Nanobody design against a Streptomyces thioredoxin domain-containing protein

The target sequence, possibly a single domain of this protein: MDPGAREKAPALAGEDLDGRAVSLAGFHGQVVVLNVWGSWCAPCRAEADDLERLSRQTRGEGVRFLGINTRDRDRAAAQSFVRAHEVSFPSLHDPDGELLLRFPPAALNPQAIPSTLVIDRRGRIAVSIGGAVTAGQLRPLLDRVVEEGEG

The starting binder, a 126-residue nanobody: QVQLQESGGGLVQAGGSLRLSCAASGNTSNIIVMGWYRQAPGKERELVASIIDRGPTNYADSVKGRFTISRDNAKNTVYLQMNSLKPEDTAVYYCAALSLGYYINFSTLDFKYNYWGQGTQVTVSS

In silico complex, binder last:
């Protein structure tokens, strides 16, 4: 029915900031909030606490958060950001921005950092938001995707 | 598919008020954002106000404190109450809607809406 139907999220796999294997495919069946960020990014710092709070609030609702850390060639800077904001969800380390280039251009502008995407339970991109987001803006959109169920 | 029908435009003296209405019909259950845009002759279309379903409202700086967006979910209708109107508010006002399952790419402040009404003229005389 929806001719502008959702595109599949690209294959996203690699190591998190601590060298542990992480993949988007590992979250299949759950709603995933993807957040593209860098430690150098002031608007990313501004949204970080809201995103962490929302991650904790929604974990029991079949929602997982996954970061994509971009343009942080020094892992230590990214790790310091995670510690400073007590971020509990993992981030893929993508220092060269190569993971960002896998997205359809209409779904993600690699120069629009931060970016937040909501991936539905079937691995499709349901929402793509450029720029910093507040919990109040994101939660209603996320809830609509969660309410779709596995469908 | 969604159809949007604006009403409530017209001619009003500066300092006056108008209330615009936008009734949505068709497959409205997936509408997640509605908004009002305006376009004056020779200018680009600009955001006036938006409302995320069960979420916040947003306003252009030029209308804050004068305009109020609201939604009646039972009627699938969004309203724009316009008070303290000025001649620079003269424009065609368009209703827009974004459906979650239909469109996947938008920015936070200026959503890429996938449904638009035909517009209603608002003229504010001095």
């Amino acid at each position: 029915m929806d001719p502008g139907a959702r595109e599949k999220a690209p294959a996203l796999a690699g190591e998190d900031l601590d060298g542990r294997a992480v993949s988007l495919a590992g979250f299949h069946g759950q709603v995933v909030v993807l957040n593209v960020w860098g430690s150098w990014c002031a608007p990313c710092r501004a949204e970080a606490d809201d995103l962490e709070r929302l991650s904790r609030q929604t974990r029991g609702e079949g929602v997982r958060f996954l970061g994509i850390n971009t343009r942080d060639r020094d892992r230590a800077a990214a790790q310091s950001f995670v510690r400073a904001h007590e971020v509990s969800f993992p981030s893929l380390h993508d220092p060269d921005g190569e993971l960002l280039l896998r997205f359809p251009p209409a779904a993600l502008n690699p120069q629009a950092i931060p970016s937040t995407l909501v991936i539905d339970r079937r691995g499709r991109i349901a929402v793509s938001i450029g720029g910093a987001v507040t919990a109040g803006q994101l939660r209603p959109l996320l809830d609509r995707v969660v309410e779709e169920g596995e469908g | 598919q969604v159809q949007l029908q604006e009403s409530g435009g017209g001619l009003v003296q500066a300092g006056g008020s108008l209330r615009l209405s936008c009734a949505a019909s068709g497959n409205t259950s997936n509408i997640i954002v509605m908004g009002w845009y305006r376009q004056a002759p020779g200018k680009e279309r600009e955001l006036v106000a938006s409302i995320i379903d069960r979420g916040p409202t947003n306003y252009a700086d030029s209308v804050k404190g004068r305009f109020t967006i609201s939604r009646d979910n039972a009627k699938n209708t969004v309203y724009l109450q316009m008070n303290s109107l000025k001649p620079e508010d003269t424009a065609v006002y368009y209703c827009a809607a974004l459906s979650l399952g239909y469109y996947i790419n938008f920015s936070t402040l200026d959503f890429k809406y996938n449904y638009w009404g035909q517009g209603t003229q608002v003229t504010v005389s001095s």

The starting site combined a target strand around S128 to G130 with a helix bearing Q137, P140, L141 and R144. The binder's CDR3 loop formed backbone hydrogen bonds to the strand and leaned on the helix, while CDR1 and CDR2 gathered along the helix, especially around target R144. Numbering is sequential along each chain and follows no antibody scheme. Nothing was measured in a lab: structures and outcomes alike were computed. Each mutant was built on, and compared with, the best design so far, called the baseline.

The first edit, F106I, replaced a CDR3 phenylalanine that rested against target I129 and L141. It yielded a binder predicted to grip the target less firmly than the baseline. The mutant could not be placed reliably, so its contacts were unknown. Isoleucine is also hydrophobic, which suggested that the ring's size and shape mattered in bridging strand and helix.

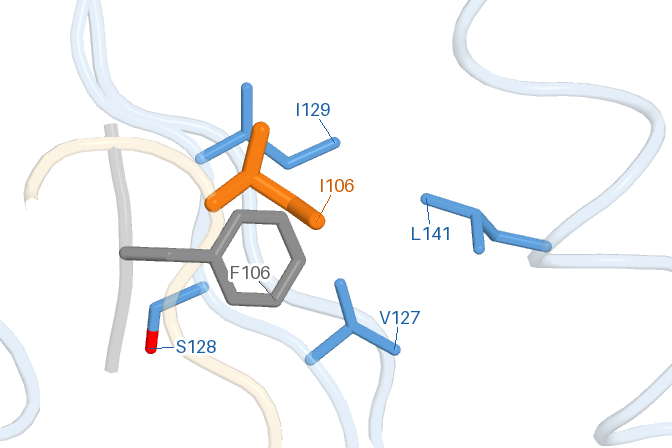
F106I is shown near target V127, S128, I129 and L141, with the old side chain gray, the new one orange and target residues blue. Dashes in these pictures mark polar contacts in a single prediction; the text follows the consensus of the predictions, so the two can differ.

I32M+G101A changed a CDR1 isoleucine lying against target L141 and R144, and a CDR3 glycine that grazed target G4, A5 and R6. Introducing the pair lowered predicted binding. No dependable arrangement of the complex emerged. Methionine is more flexible than isoleucine, and alanine allows fewer backbone shapes than glycine, so either could have been responsible.

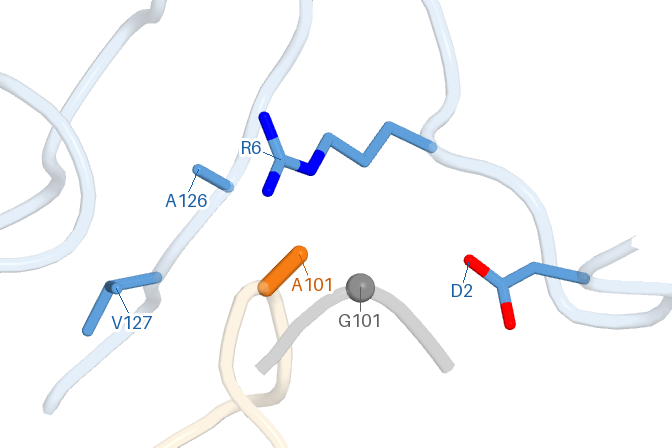
G101A is overlaid on the baseline's pose near target D2, R6, A126 and V127.

L100V shortened a CDR3 leucine that leaned on target R144. Carrying it, the binder was expected to bind worse than the baseline. Its position on the target was uncertain, but valine, which branches closer to the backbone, may have lacked the necessary reach.

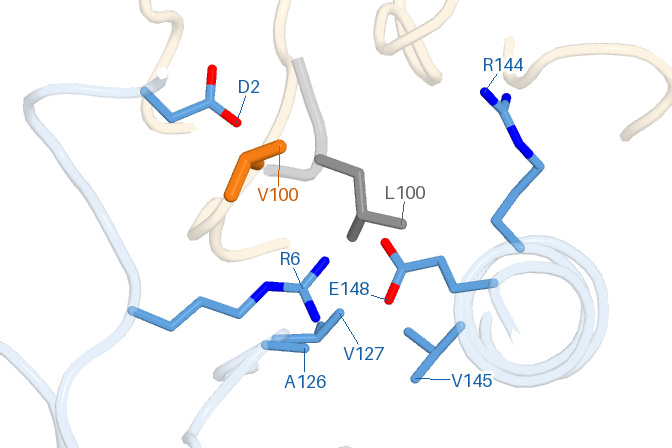
L100V is overlaid on the baseline's pose, with target residues including V127, R144, V145 and E148.

M34N+S99Y altered residues in CDR1 and CDR3, neither in steady contact with the target. This mutant gained predicted affinity and became the baseline. Binder N34 still made no lasting contact, but Y99 lay against target P3, and the binder shifted. Its Y103 now touched target S128 and G130, its I104 added a backbone hydrogen bond to target G130, and its L100 left target R144. An aromatic ring suits the nonpolar face of proline, and the closer strand pairing may also have helped, although neither edit was tested alone.

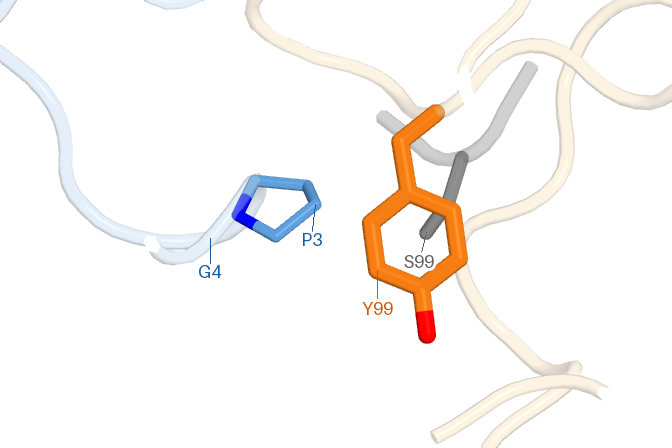
S99Y is shown beside target P3 and G4.

F106Y added a hydroxyl to the binder ring that now touched target I129, V133, Q137 and L141. In the predictions this was a large downgrade to binding. The mutant had no trustworthy placement. A likely explanation was that this mostly nonpolar patch had little room for a hydroxyl, or could not repay the cost of stripping water from it.

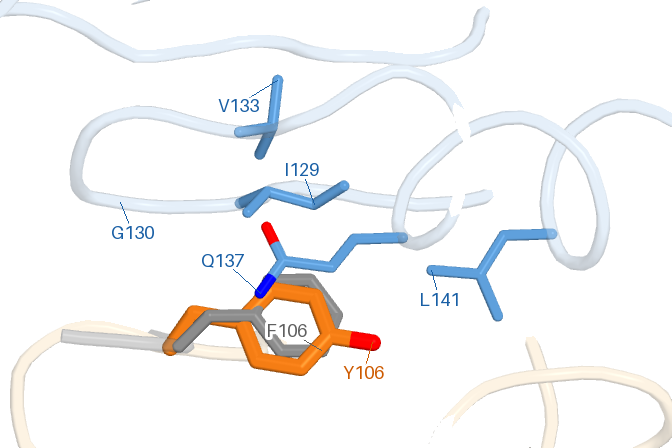
F106Y is shown among target I129, G130, V133, Q137 and L141.

I32D put a negative charge where the binder's isoleucine met target L141 and R144. It was predicted to impair binding severely, and no reliable complex was obtained. An acid near an arginine can look attractive, but the isoleucine had probably been covering leucine and the hydrocarbon stem of arginine, a job for which aspartate is poorly suited.

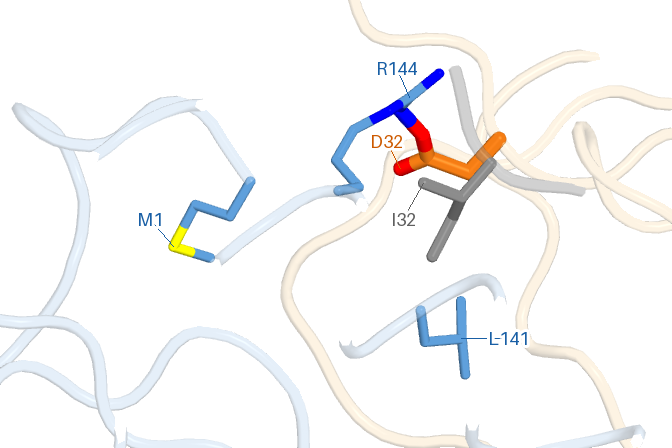
I32D is shown with target M1, L141 and R144.

Y103H exchanged a CDR3 tyrosine that lay over target S128 and G130. The resulting binder was modelled as gripping far more firmly, and it became the baseline. H103 hydrogen-bonded to the backbone of target P105 and A106, nestled against target A106, A107 and L108, and paired its backbone with target S128. Binder Y99 and L100 also engaged target M1, and L100 reached target L141. The smaller ring, with its polar nitrogens, probably fitted close to backbone groups that tyrosine had left unused.

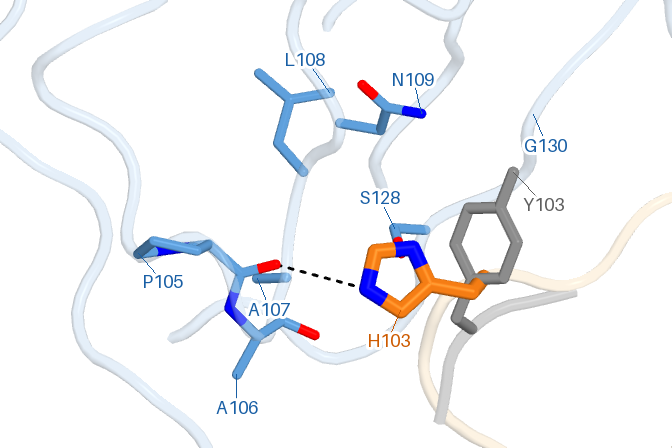
Y103H is shown with target P105 through N109, S128 and G130.

I104L+F106K changed two CDR3 residues. I104 had paired its backbone with target S128 and G130 and touched I129, while F106 had covered target I129, V133, Q137 and L141. The mutant suffered a large loss of predicted affinity and could not be positioned with confidence. Placing a charged lysine on nonpolar surface was a plausible cause, as was losing isoleucine's preference for strand geometry, and the two could not be separated.

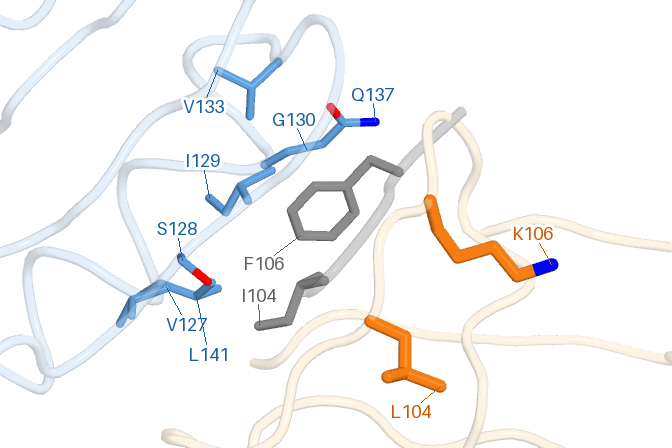
I104L+F106K is overlaid on the baseline's pose near target V127 through G130, V133, Q137 and L141.

I32V+Y99W trimmed the binder residue against target L141 and R144 and enlarged the one against target M1. The pair was computed to be about neutral for binding and was not kept. V32 held the same partners, and W99 touched target M1 and D2, while other CDR3 contacts were traded. Keeping a branched hydrophobe and an aromatic ring apparently preserved what mattered.

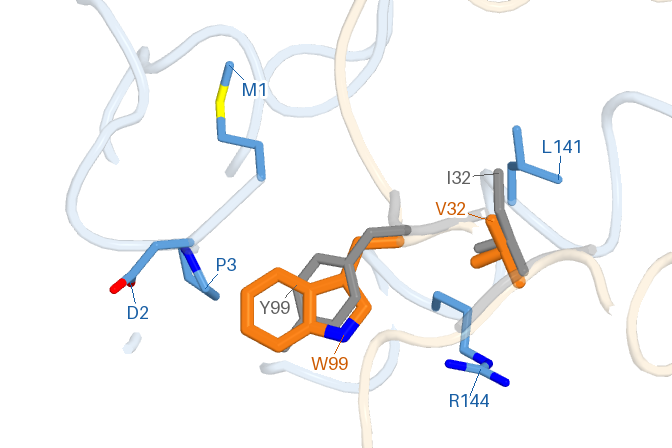
I32V+Y99W is shown with target M1, D2, P3, L141 and R144.

V33I added a carbon to a CDR1 residue with no steady target contact. It improved predicted binding and joined the baseline. I33 made no lasting contact either. Elsewhere, binder Y102 traded target V127 for S128, binder N105 hydrogen-bonded to the backbone of target G130, and binder H103 lost touch with target A107 and L108. These changes did not clearly explain the gain, though altered packing within the nanobody may have adjusted its loops.

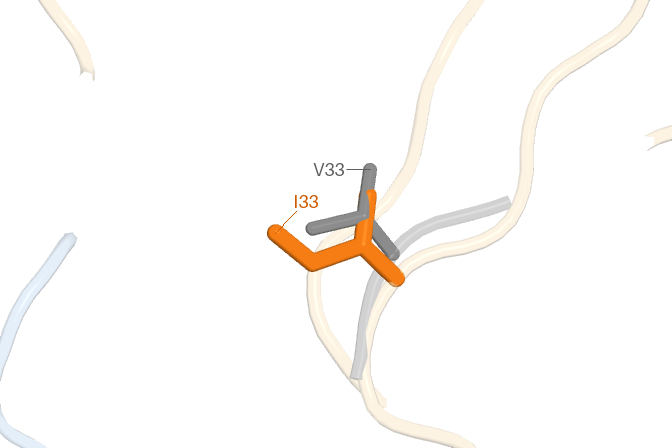
V33I is shown with no target residue near enough to be drawn.

D53E+Y102R lengthened the CDR2 aspartate that formed a salt bridge with target R144 and replaced a CDR3 tyrosine. That tyrosine had touched target M1, A106, A107, I125 and S128 and hydrogen-bonded to the backbone of target E7 and I125. The pair yielded a binder with a far weaker predicted grip. E53 rested on target P140 without the salt bridge, and R102 only brushed target S128. Binder I31 and I32 also lost their contacts with target R144, although binder N30 gained a hydrogen bond to it. Keeping the charge had not kept the salt bridge, and either that loss or the removal of the aromatic ring could have been costly.

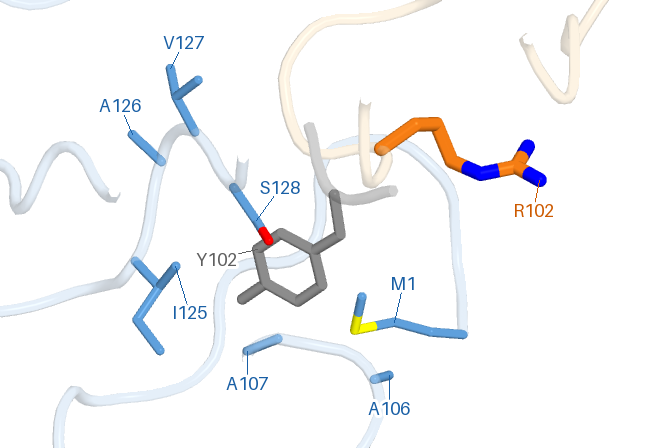
Y102R is shown with target M1, A106, A107 and I125 through S128.

I32P+G101M replaced the binder isoleucine on target L141 and R144 and the glycine whose backbone now paired with target S128. Introducing them sharply lowered computed binding. M101 kept that pairing and reached target V127 and L141, but P32 scarcely met target R144. Binder I31 lost its backbone hydrogen bond to that arginine, and binder I52 left target Q137 and P140. Proline may have distorted CDR1, or methionine may have wedged the binder away from the helix.

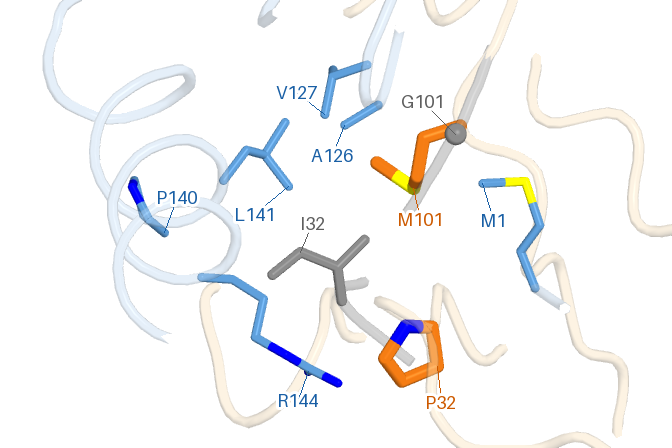
I32P+G101M is shown with target M1, A126, V127, P140, L141 and R144.

I104L+F106W changed the binder isoleucine paired with target S128 and G130 and resting on I129, along with the phenylalanine on target I129, V133, Q137 and L141. With these edits, the binder was predicted to bind worse than the baseline. L104 lost the backbone pairing and made only glancing contacts. W106 kept target I129 and Q137 and hydrogen-bonded to G130 and Q137, but no longer touched V133 or L141. The new bonds apparently did not compensate for the lost fit, whichever edit disturbed it.

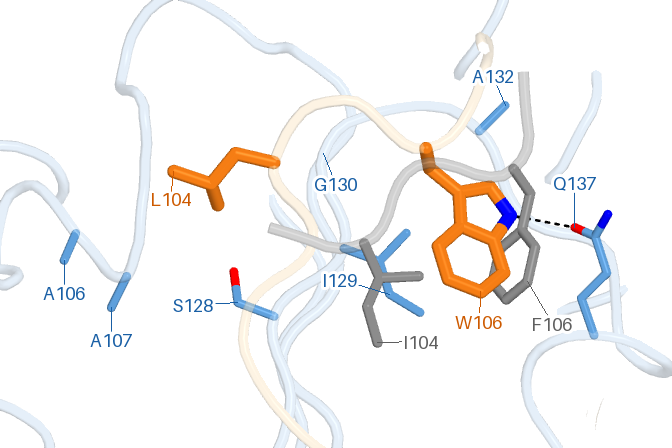
I104L+F106W is shown with target residues including A106, A107, S128, I129, G130 and Q137.

P56N replaced a CDR2 proline that sat against target G136. The mutant lost predicted affinity. N56 made no steady contact with the target. Proline's rigid, nonpolar ring had probably both shaped the loop and fitted the shallow surface that glycine leaves on a helix.

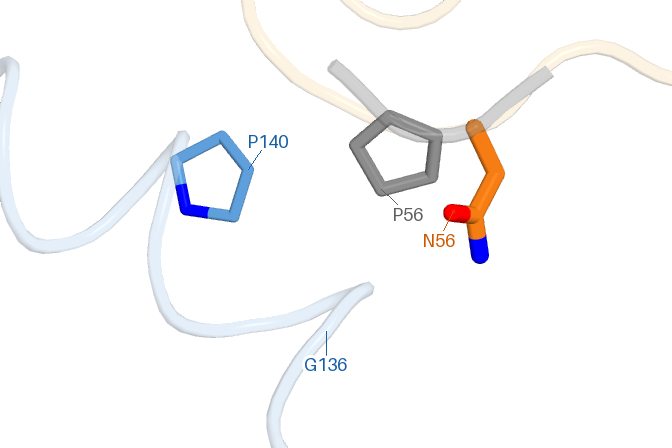
P56N is shown near target G136 and P140.

Y102W+H103N altered neighbours in CDR3. Y102 had lain among target M1, A106, A107, I125 and S128, bonding to the backbone of E7 and I125, while H103 had engaged target A106 and S128. The pair amounted to a roughly neutral change in predicted binding and was not kept. W102 occupied much the same site and retained the bond to target I125, and N103 preserved hydrogen bonds to target A106 and S128, although binder I104 lost its packing against target I129. Both replacements probably supplied enough of the original chemistry.

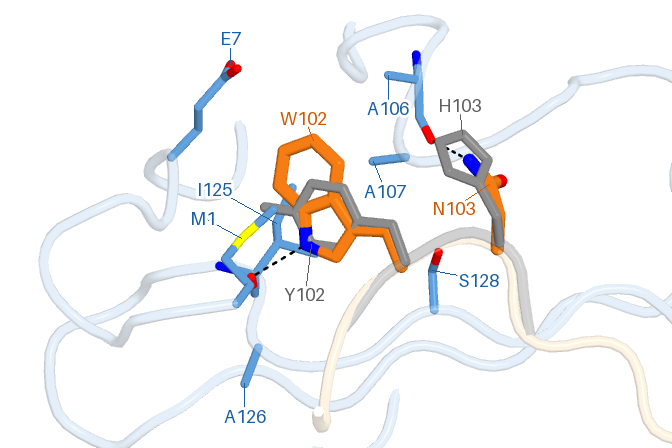
Y102W+H103N is shown with target M1, E7, A106, A107, I125, A126 and S128.

The best design overall carried V33I+M34N+S99Y+Y103H. It was predicted to bind far better than the starting nanobody, and its interface was modelled with confidence.

Its sequence: QVQLQESGGGLVQAGGSLRLSCAASGNTSNIIINGWYRQAPGKERELVASIIDRGPTNYADSVKGRFTISRDNAKNTVYLQMNSLKPEDTAVYYCAALYLGYHINFSTLDFKYNYWGQGTQVTVSS

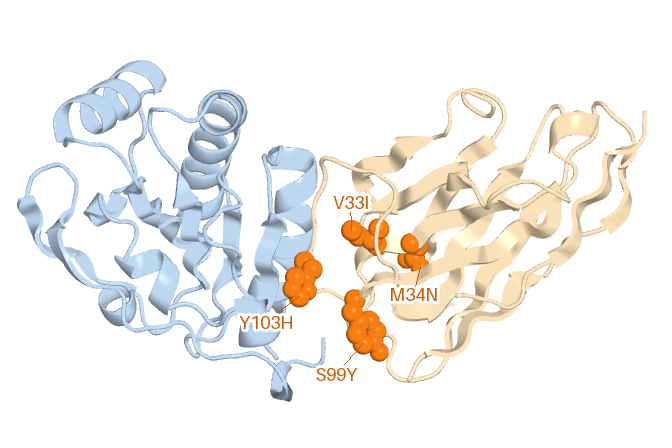
The whole final complex is shown with the target pale blue, the binder pale orange and side chains that differ from the start as orange spheres.

The predictions favored a binder whose CDR3 residues 101 to 105 ran along the target strand, hydrogen-bonding to the backbone of target S128 and G130. Within that stretch, they favored glycine at 101, an aromatic hydrogen-bond donor at 102, a compact polar residue such as histidine at 103 to reach the backbone of target A106, and isoleucine at 104. Of these positions, only 103 was tested alone. On either side, the binder did best with leucine at 100 and with phenylalanine at 106, spanning target I129 and L141. An aromatic residue at 99, near the target's first residues, was favored in company with binder N34, and I33 helped without steady contact of its own.

Along the helix, the predictions favored surrounding target R144 with the CDR1 backbone, a branched hydrophobe at binder position 32 and aspartate at 53, with proline at 56 against target G136. They argued against aspartate at binder position 32, asparagine at 56, valine at 100, and isoleucine or tyrosine at 106. On the less direct evidence of paired edits, they also discouraged methionine or proline at 32, glutamate at 53, alanine or methionine at 101, arginine at 102, leucine at 104, and lysine or tryptophan at 106.